Designing a small binder for asparagine synthetase B

The starting design is a helical minibinder of 67 residues, modelled against a site made mostly of loops on asparagine synthetase B from Flavobacteriales. The target sequence may cover just one domain of the protein.

Target: MNILNIKKITLLLLLMPLFIQAQNFSNLDKSPMDQAKYPTSNRITKKVAIITYSRPQLKGRSFNDIVPQNKVWRTGANEATQVRFFSDVEINQTIIPAGDYTIFTIIDKEEITFIINTATNIWGAYSYKSDNDALRFKVPINKVKKSLEALSIAFNEEKGLPSIHFGWENVRFKIPFKVL

Starting design: QEKLSEEALSELSPNKQQQFQDLMDAVKNGKATMSPDKVFHEFFVDQDVSKKSLKELKKYFLRYVNS

Predicted complex (target, then binder):
Amino acid sequence: MNILNIKKITLLLLLMPLFIQAQNFSNLDKSPMDQAKYPTSNRITKKVAIITYSRPQLKGRSFNDIVPQNKVWRTGANEATQVRFFSDVEINQTIIPAGDYTIFTIIDKEEITFIINTATNIWGAYSYKSDNDALRFKVPINKVKKSLEALSIAFNEEKGLPSIHFGWENVRFKIPFKVL
Amino acid sequence: QEKLSEEALSELSPNKQQQFQDLMDAVKNGKATMSPDKVFHEFFVDQDVSKKSLKELKKYFLRYVNS
């Protein structure tokens, strides 16, 4: 083996660590990630619940063309919608302990099946398992005149009773809950 | 045997390409509880991909998960 060739190979090997691979960063997602928080005031840091979700947009499509009908839906885009409860809550007479959960929904013509599931940090609904449901119950859909371009989730109170409000296009539903 | 177009795949960002590969592997390995057609639809419903590219990607996806 030629001593000049050994020096060239050694130099090439020493130069390999000098090439710093630049981090690839994704562009902004077309379904931006957002949060809804309860209590809603930014001055209150001790939260009861935070929902993290990606917000799909209609972009000239209809709700019924985007959202699977009568099938489990991730209730958003990309990663399935997650809720963190910092306190135990009661939803439809079921106690949900503080912790992290995924929100799935099944949307029918007139009603929503609301699902709290113990699987977390999952993409989409393709791996959904009903054995992990901690809660499952139905609420009515309300149709309103105002169309929302993007999926919207917000907390609200009526007479001291909080609810999770969901809206997209003309579709609305709400999930009342109690802080325990 | 149809070849996946580099042009069709390039309509997805690198991060989305990795997610698509992970999804195909999950389906092939029996981790999905939905049919392959529904899994494909769920992934692409929020992607800005041309109709031509969607047809090519779907053919590739179905071949991959059934291989």

The binder's Leu23 and Ala26 in helix 2, Thr33 and Met34 in the following loop, and Val39 in helix 3 gather around target Tyr126. Further along helix 3, Glu42 and Phe43 meet target Trp123, and Val45 rests on target Ile66. Salt bridges join binder Lys16, Asp46 and Asp48 to target Asp29, Arg74 and Lys30, respectively.

All structures and binding effects here are computed, with nothing measured. Each design makes one substitution in the parent, the best binder so far, and replaces it only by ranking better.

Is p.Val39Gln likely to make the binder stickier toward the target? Prediction: No, likely far less sticky. In the parent, this helix 3 valine lies against the ring of target Tyr126. With glutamine, the model finds no reliable way to dock the binder. A longer, polar side chain probably fits poorly in this close, nonpolar space.

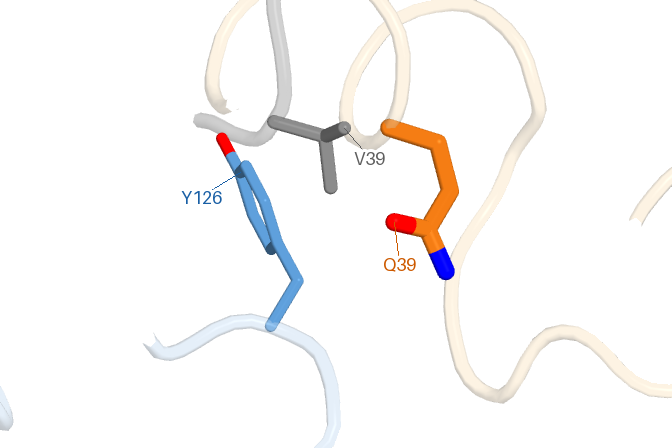
The p.Val39Gln substitution beside target Tyr126, with the old side chain in gray, the new one in orange and the target in blue. The close-ups each come from a single predicted structure, whose polar contacts are dashed; the text goes by what most predictions agree on, which may be fewer bonds.

Would p.Phe43Val be a stronger or a weaker candidate for binding the target? Prediction: Much weaker, it seems. Phe43, in helix 3 of the binder, leans on target Trp123, and the valine design has no trustworthy bound position. Valine is also hydrophobic, but presumably lacks the reach and broad face needed to cover a tryptophan.

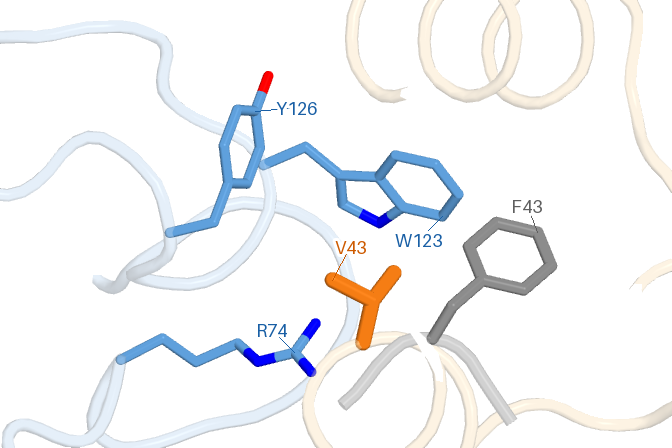
The p.Phe43Val substitution with target Arg74, Trp123 and Tyr126.

In which direction does p.Val45Asn shift affinity for the target? Prediction: Downward; affinity likely drops sharply. At the end of helix 3, binder Val45 touches target Ile66 and makes a backbone hydrogen bond to target Arg61. With asparagine, the docking becomes uncertain. Asparagine has the same backbone groups, so losing a nonpolar partner for the isoleucine is the likelier cause.

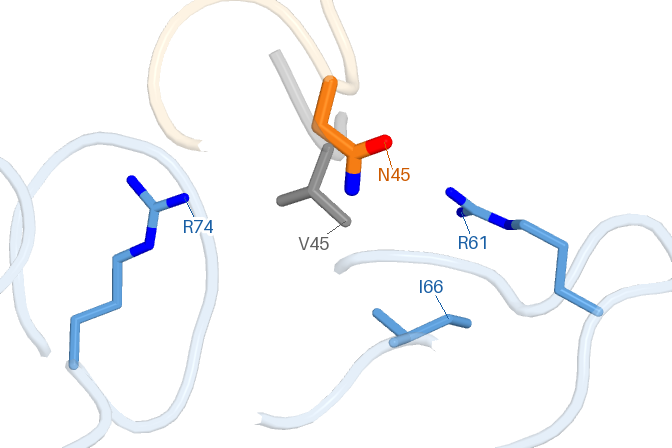
The p.Val45Asn substitution with target Arg61, Ile66 and Arg74.

Should we expect p.Thr33Leu to leave binding intact, or change it? Prediction: Change it, much for the worse. This loop threonine pairs backbone to backbone with target Tyr126 and also hydrogen bonds to the main chain of target Tyr126 and Tyr128. The leucine design cannot be placed with confidence. Leucine is bulkier and has no hydroxyl, which suggests that threonine's small polar side chain helps fasten the two loops together.

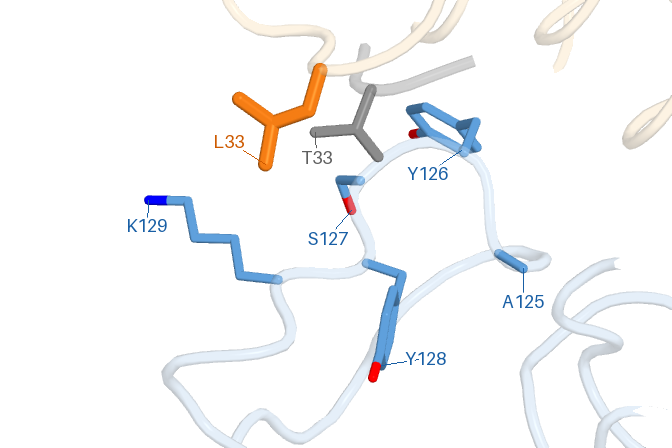
The p.Thr33Leu substitution beside the target stretch from Ala125 to Lys129.

Does p.Gln47Asp reduce binding to the target? Prediction: Yes, it reduces it greatly. Binder Gln47, in the loop after helix 3, only grazes target Asn78, yet aspartate leaves no convincing complex. So light a contact does not explain the loss. One possibility is that another negative charge between binder Asp46 and Asp48 unsettles the loop.

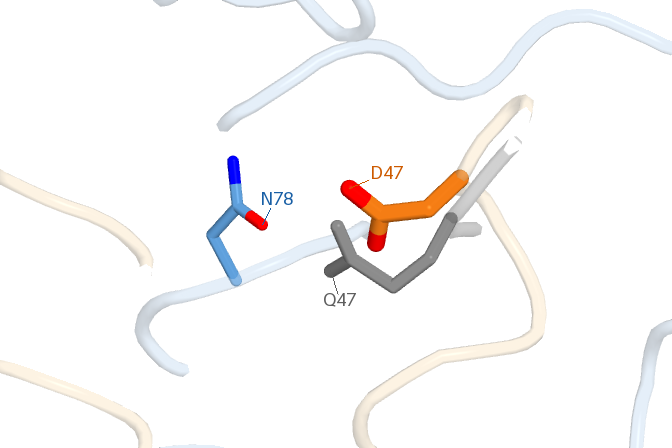
The p.Gln47Asp substitution near target Asn78.

Is p.Glu42Met likely to make the binder stickier? Prediction: No, likely much less sticky. From helix 3, Glu42 nestles against target Arg74, Trp123, Gly124 and Ala125. It makes a backbone hydrogen bond to that arginine and bonds to the main chain of target Ala125 and Tyr126. With methionine, no dependable arrangement emerges. Methionine has a similar reach, but probably cannot replace a carboxylate as an acceptor for backbone NH groups.

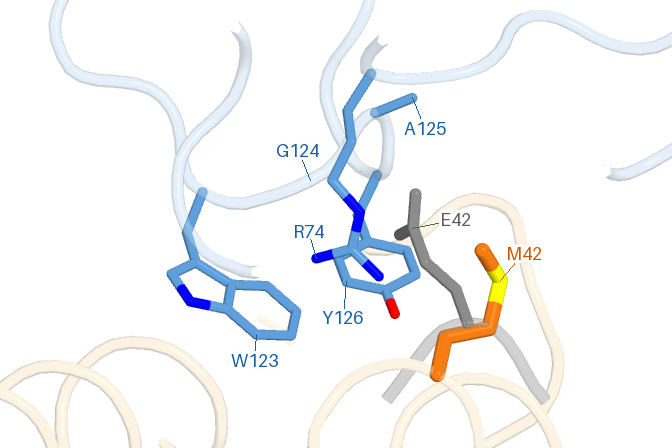
The p.Glu42Met substitution with target Arg74 and Trp123 through Tyr126.

Would p.Ala32His be a stronger or a weaker candidate? Prediction: Weaker, it seems. Alanine in this binder loop just brushes target Tyr126, and histidine does the same. The larger side chain gains nothing visible, and the contacts leave the decline unexplained.

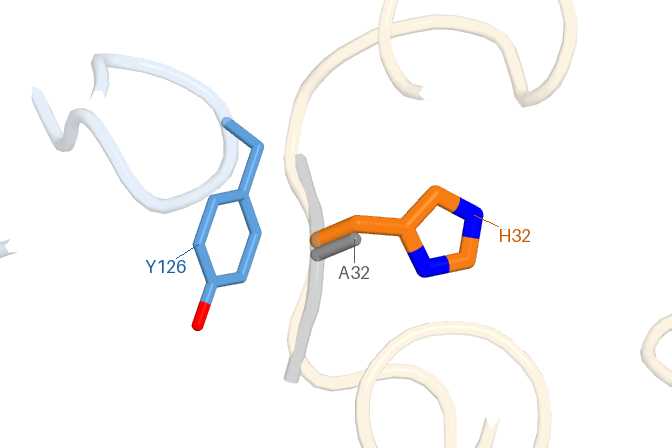
The p.Ala32His substitution near target Tyr126.

Which way does p.Lys31Glu shift affinity? Prediction: Neither way; affinity is likely about the same. The loop lysine skims target Ser127, while glutamate skims both Ser127 and Tyr126. Neither makes a firm contact, which may be why reversing the charge matters so little. The starting design remains the parent.

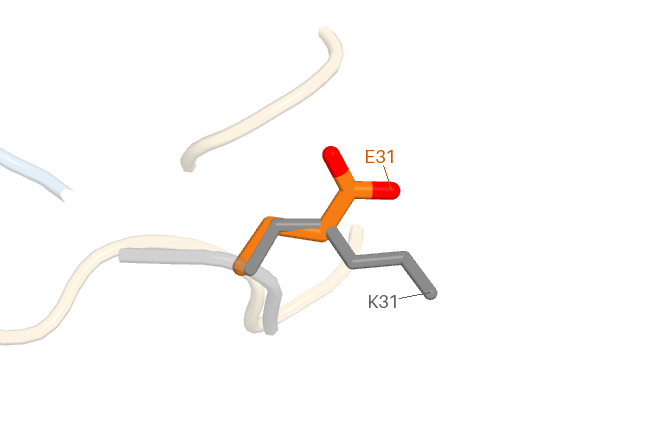
The p.Lys31Glu substitution, with no target residue close enough to draw.

Should we expect p.Glu42Trp to leave binding intact, or change it? Prediction: Change it, greatly for the worse. The parent's helix 3 glutamate hydrogen bonds to the backbone of target Ala125 and Tyr126, whereas the tryptophan design finds no settled position. Together with the methionine result, this suggests that hydrophobic surface cannot stand in for those bonds. The large ring may also crowd the site.

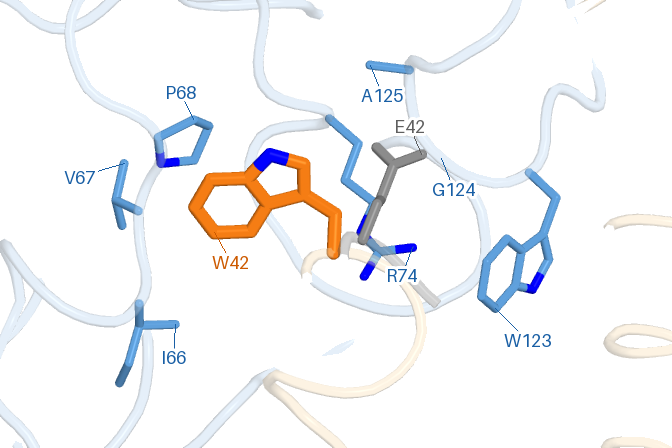
The p.Glu42Trp substitution among target residues including Ile66, Arg74 and Trp123.

Does p.Lys16Arg reduce binding? Prediction: Yes, it reduces it. In helix 2, Lys16 forms a salt bridge with target Asp29 and a hydrogen bond to target Asn78. Arginine keeps the bridge, adds one to target Glu79, and lies against target Asn78 and Trp123. Binder Gln19 and Asp46 gain contacts too, while binder Glu42 loses its packing against Trp123. That loss or the missing bond to Asn78 may matter, but the cause is unclear. Added contacts do not guarantee a better design.

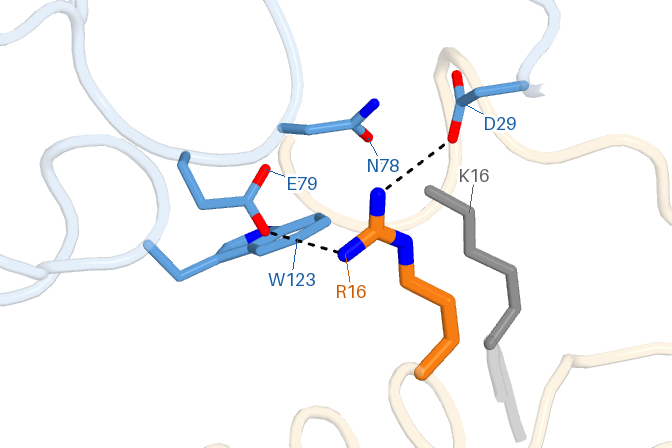
The p.Lys16Arg substitution with target Asp29, Asn78, Glu79 and Trp123.

Is p.Val39Ala likely to make the binder stickier? Prediction: Yes, likely stickier. Where valine presses on target Tyr126 from helix 3, alanine hardly reaches it. Elsewhere, binder Gln19 gains packing and a hydrogen bond with target Trp123, and binder Asp46 settles against target Ala77. Binder Lys16 loses its bond to target Asn78, and binder Glu42 its packing against Trp123. A smaller side chain may let the binder seat itself more comfortably, which also fits the poor result with glutamine. This design becomes the parent.

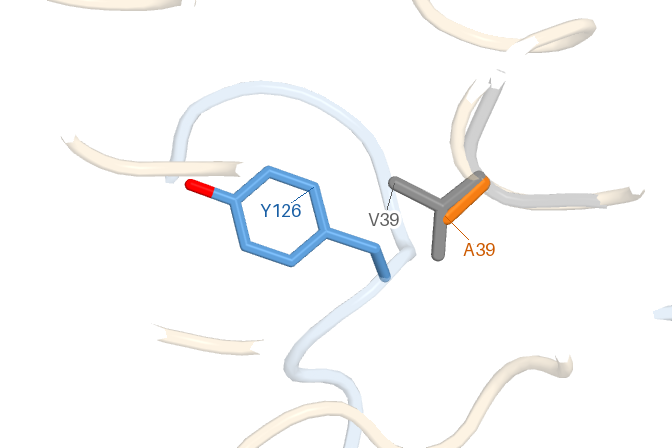
The p.Val39Ala substitution beside target Tyr126.

Would p.Lys3Glu be a stronger or a weaker candidate? Prediction: Neither; it seems about equivalent. This position lies in a loop near the binder's N terminus, where neither residue keeps up any contact with the target. The substitution is not carried forward.

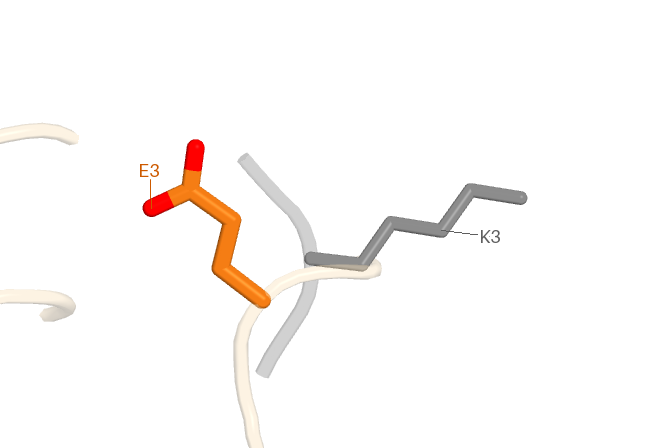
The p.Lys3Glu substitution, with no target residue near enough to show.

In which direction does p.Ala26Gln shift affinity? Prediction: Downward; affinity likely falls steeply. Binder Ala26 sets its methyl group against target Tyr126 from helix 2, and with glutamine the model loses confidence in the complex. As at binder position 39, there seems to be little room for a long polar side chain beside this ring.

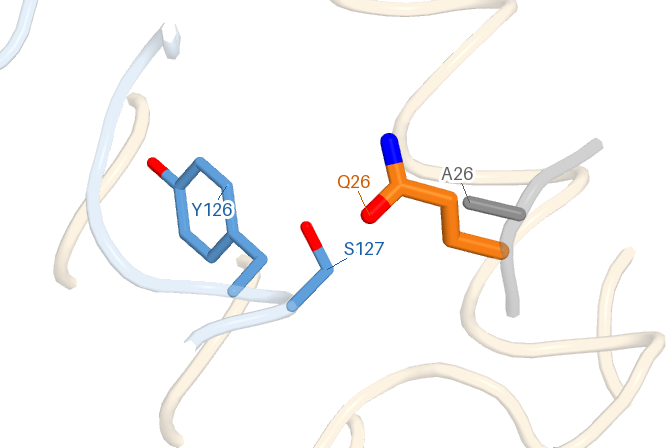
The p.Ala26Gln substitution with target Tyr126 and Ser127.

Should we expect p.Gln47His to leave binding intact, or change it? Prediction: Change it, for the worse. In the current parent, this loop glutamine hydrogen bonds to target Asn78. Histidine makes only glancing contact with target Asn78 and Trp123, although binder Lys16 regains its own bond to Asn78. Glutamine's flexible, neutral amide may suit this spot better than either a rigid ring or the shorter, charged aspartate.

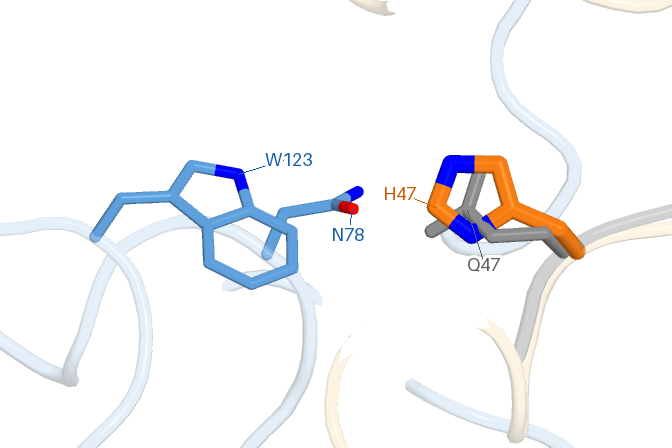
The p.Gln47His substitution with target Asn78 and Trp123.

Does p.Phe43Glu reduce binding? Prediction: Yes, it reduces it severely. Like phenylalanine, glutamate at this helix 3 position lies against target Trp123, and it adds a hydrogen bond to that residue and a salt bridge to target Arg74. Binder Ala32 also gains packing against target Tyr126. However, binder Gln19 and Thr33 lose hydrogen bonds to target Trp123 and Tyr128, respectively, and binder Glu42 loses its packing against target Gly124. The new polar contacts probably cannot repay the cost of burying a charge and removing an aromatic ring, which the valine design also lacks.

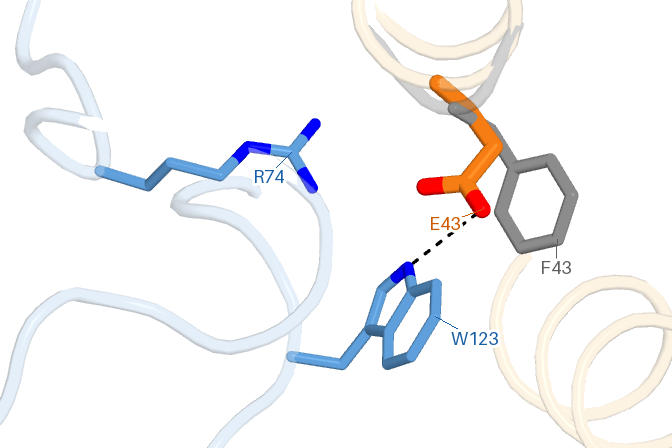
The p.Phe43Glu substitution with target Arg74 and Trp123.

Is p.Gln19Lys likely to make the binder stickier? Prediction: Yes, likely stickier. From helix 2, glutamine both rests on target Trp123 and hydrogen bonds to it, while lysine keeps only the packing. The contacts alone do not account for the gain. A positive charge might be favored by the tryptophan's electron-rich ring or by nearby target Glu79, though no salt bridge appears. This design becomes the parent, keeping p.Val39Ala.

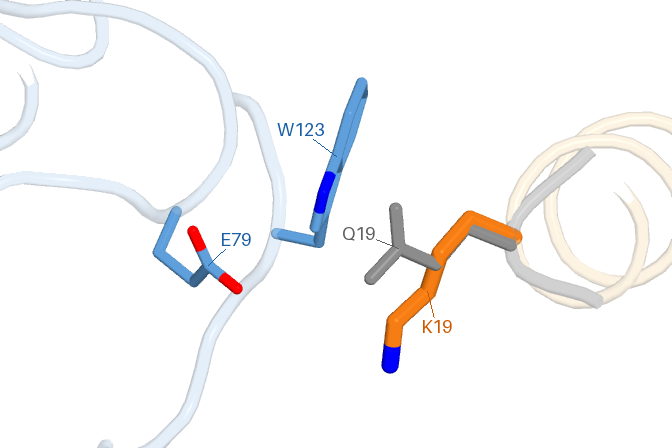
The p.Gln19Lys substitution with target Glu79 and Trp123.

Would p.Lys58Tyr be a stronger or a weaker candidate? Prediction: Neither; it seems much the same. At this position in binder helix 4, neither lysine nor tyrosine has a lasting contact with the target, so the new ring apparently has nothing to engage. The parent is unchanged.

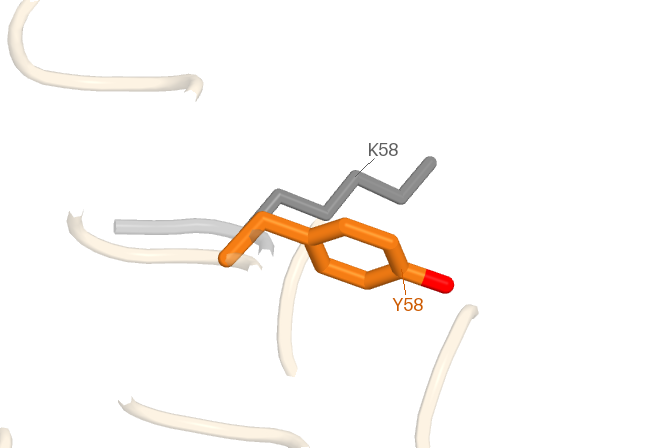
The p.Lys58Tyr substitution, with no target residue within drawing range.

Which way does p.Lys38Asp shift affinity? Prediction: Upward; affinity likely rises. In helix 3, binder Lys38 holds its positive charge close to that of target Lys71. Aspartate instead tucks against Lys71 and forms a salt bridge with it. Turning repulsion into attraction is the natural explanation, and the substitution is kept.

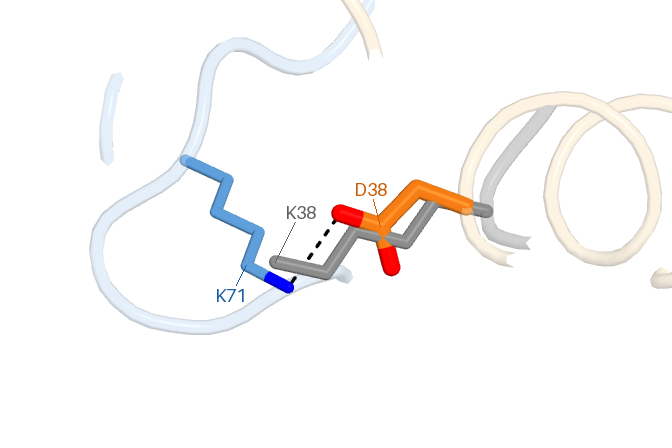
The p.Lys38Asp substitution beside target Lys71.

The best design overall is p.Gln19Lys + p.Lys38Asp + p.Val39Ala. It is predicted to bind far better than the starting design, and its interface is modelled with confidence.

Final design: QEKLSEEALSELSPNKQQKFQDLMDAVKNGKATMSPDDAFHEFFVDQDVSKKSLKELKKYFLRYVNS

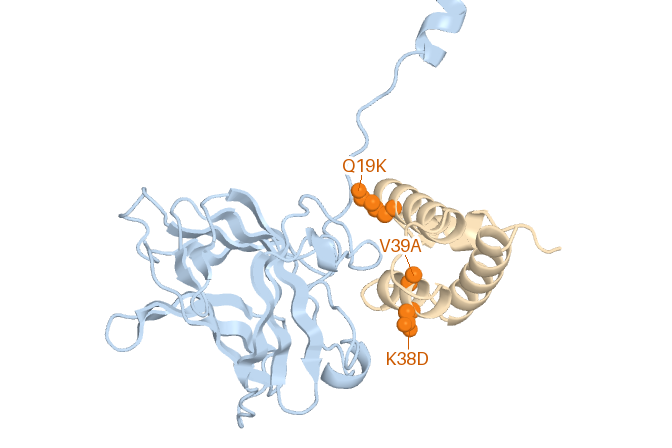
The whole final complex, with the target in pale blue, the binder in pale orange and the side chains that differ from the start as orange spheres.

The predictions favor a binder that fits closely around the target loop from Trp123 to Tyr128. Target Tyr126 is cradled by the binder's nonpolar Leu23, Ala26 and Met34, with a small alanine preferred nearby at position 39. Target Trp123 is best served by aromatic Phe43 and long, positive Lys19. Binder Thr33 and Glu42 supply hydrogen bonds to the loop's backbone, and Val45 offers a nonpolar partner to target Ile66.

Around this core, the predictions favor complementary polar groups. In the final model, binder Asp38 pairs with target Lys71, binder Lys16 with target Asp29, and binder Gln47 with target Asn78, while binder Asp46 now bridges to target Arg61. The computed outcomes argue against long polar side chains at binder positions 26 and 39, hydrophobic replacements at 33 and 42, losing the ring at 43, and a polar amide at 45. They also disfavor arginine at 16, histidine at 32 or 47, and aspartate at 47, and show no benefit from the substitutions tried at 3, 31 and 58, where the binder has little or no contact with the target.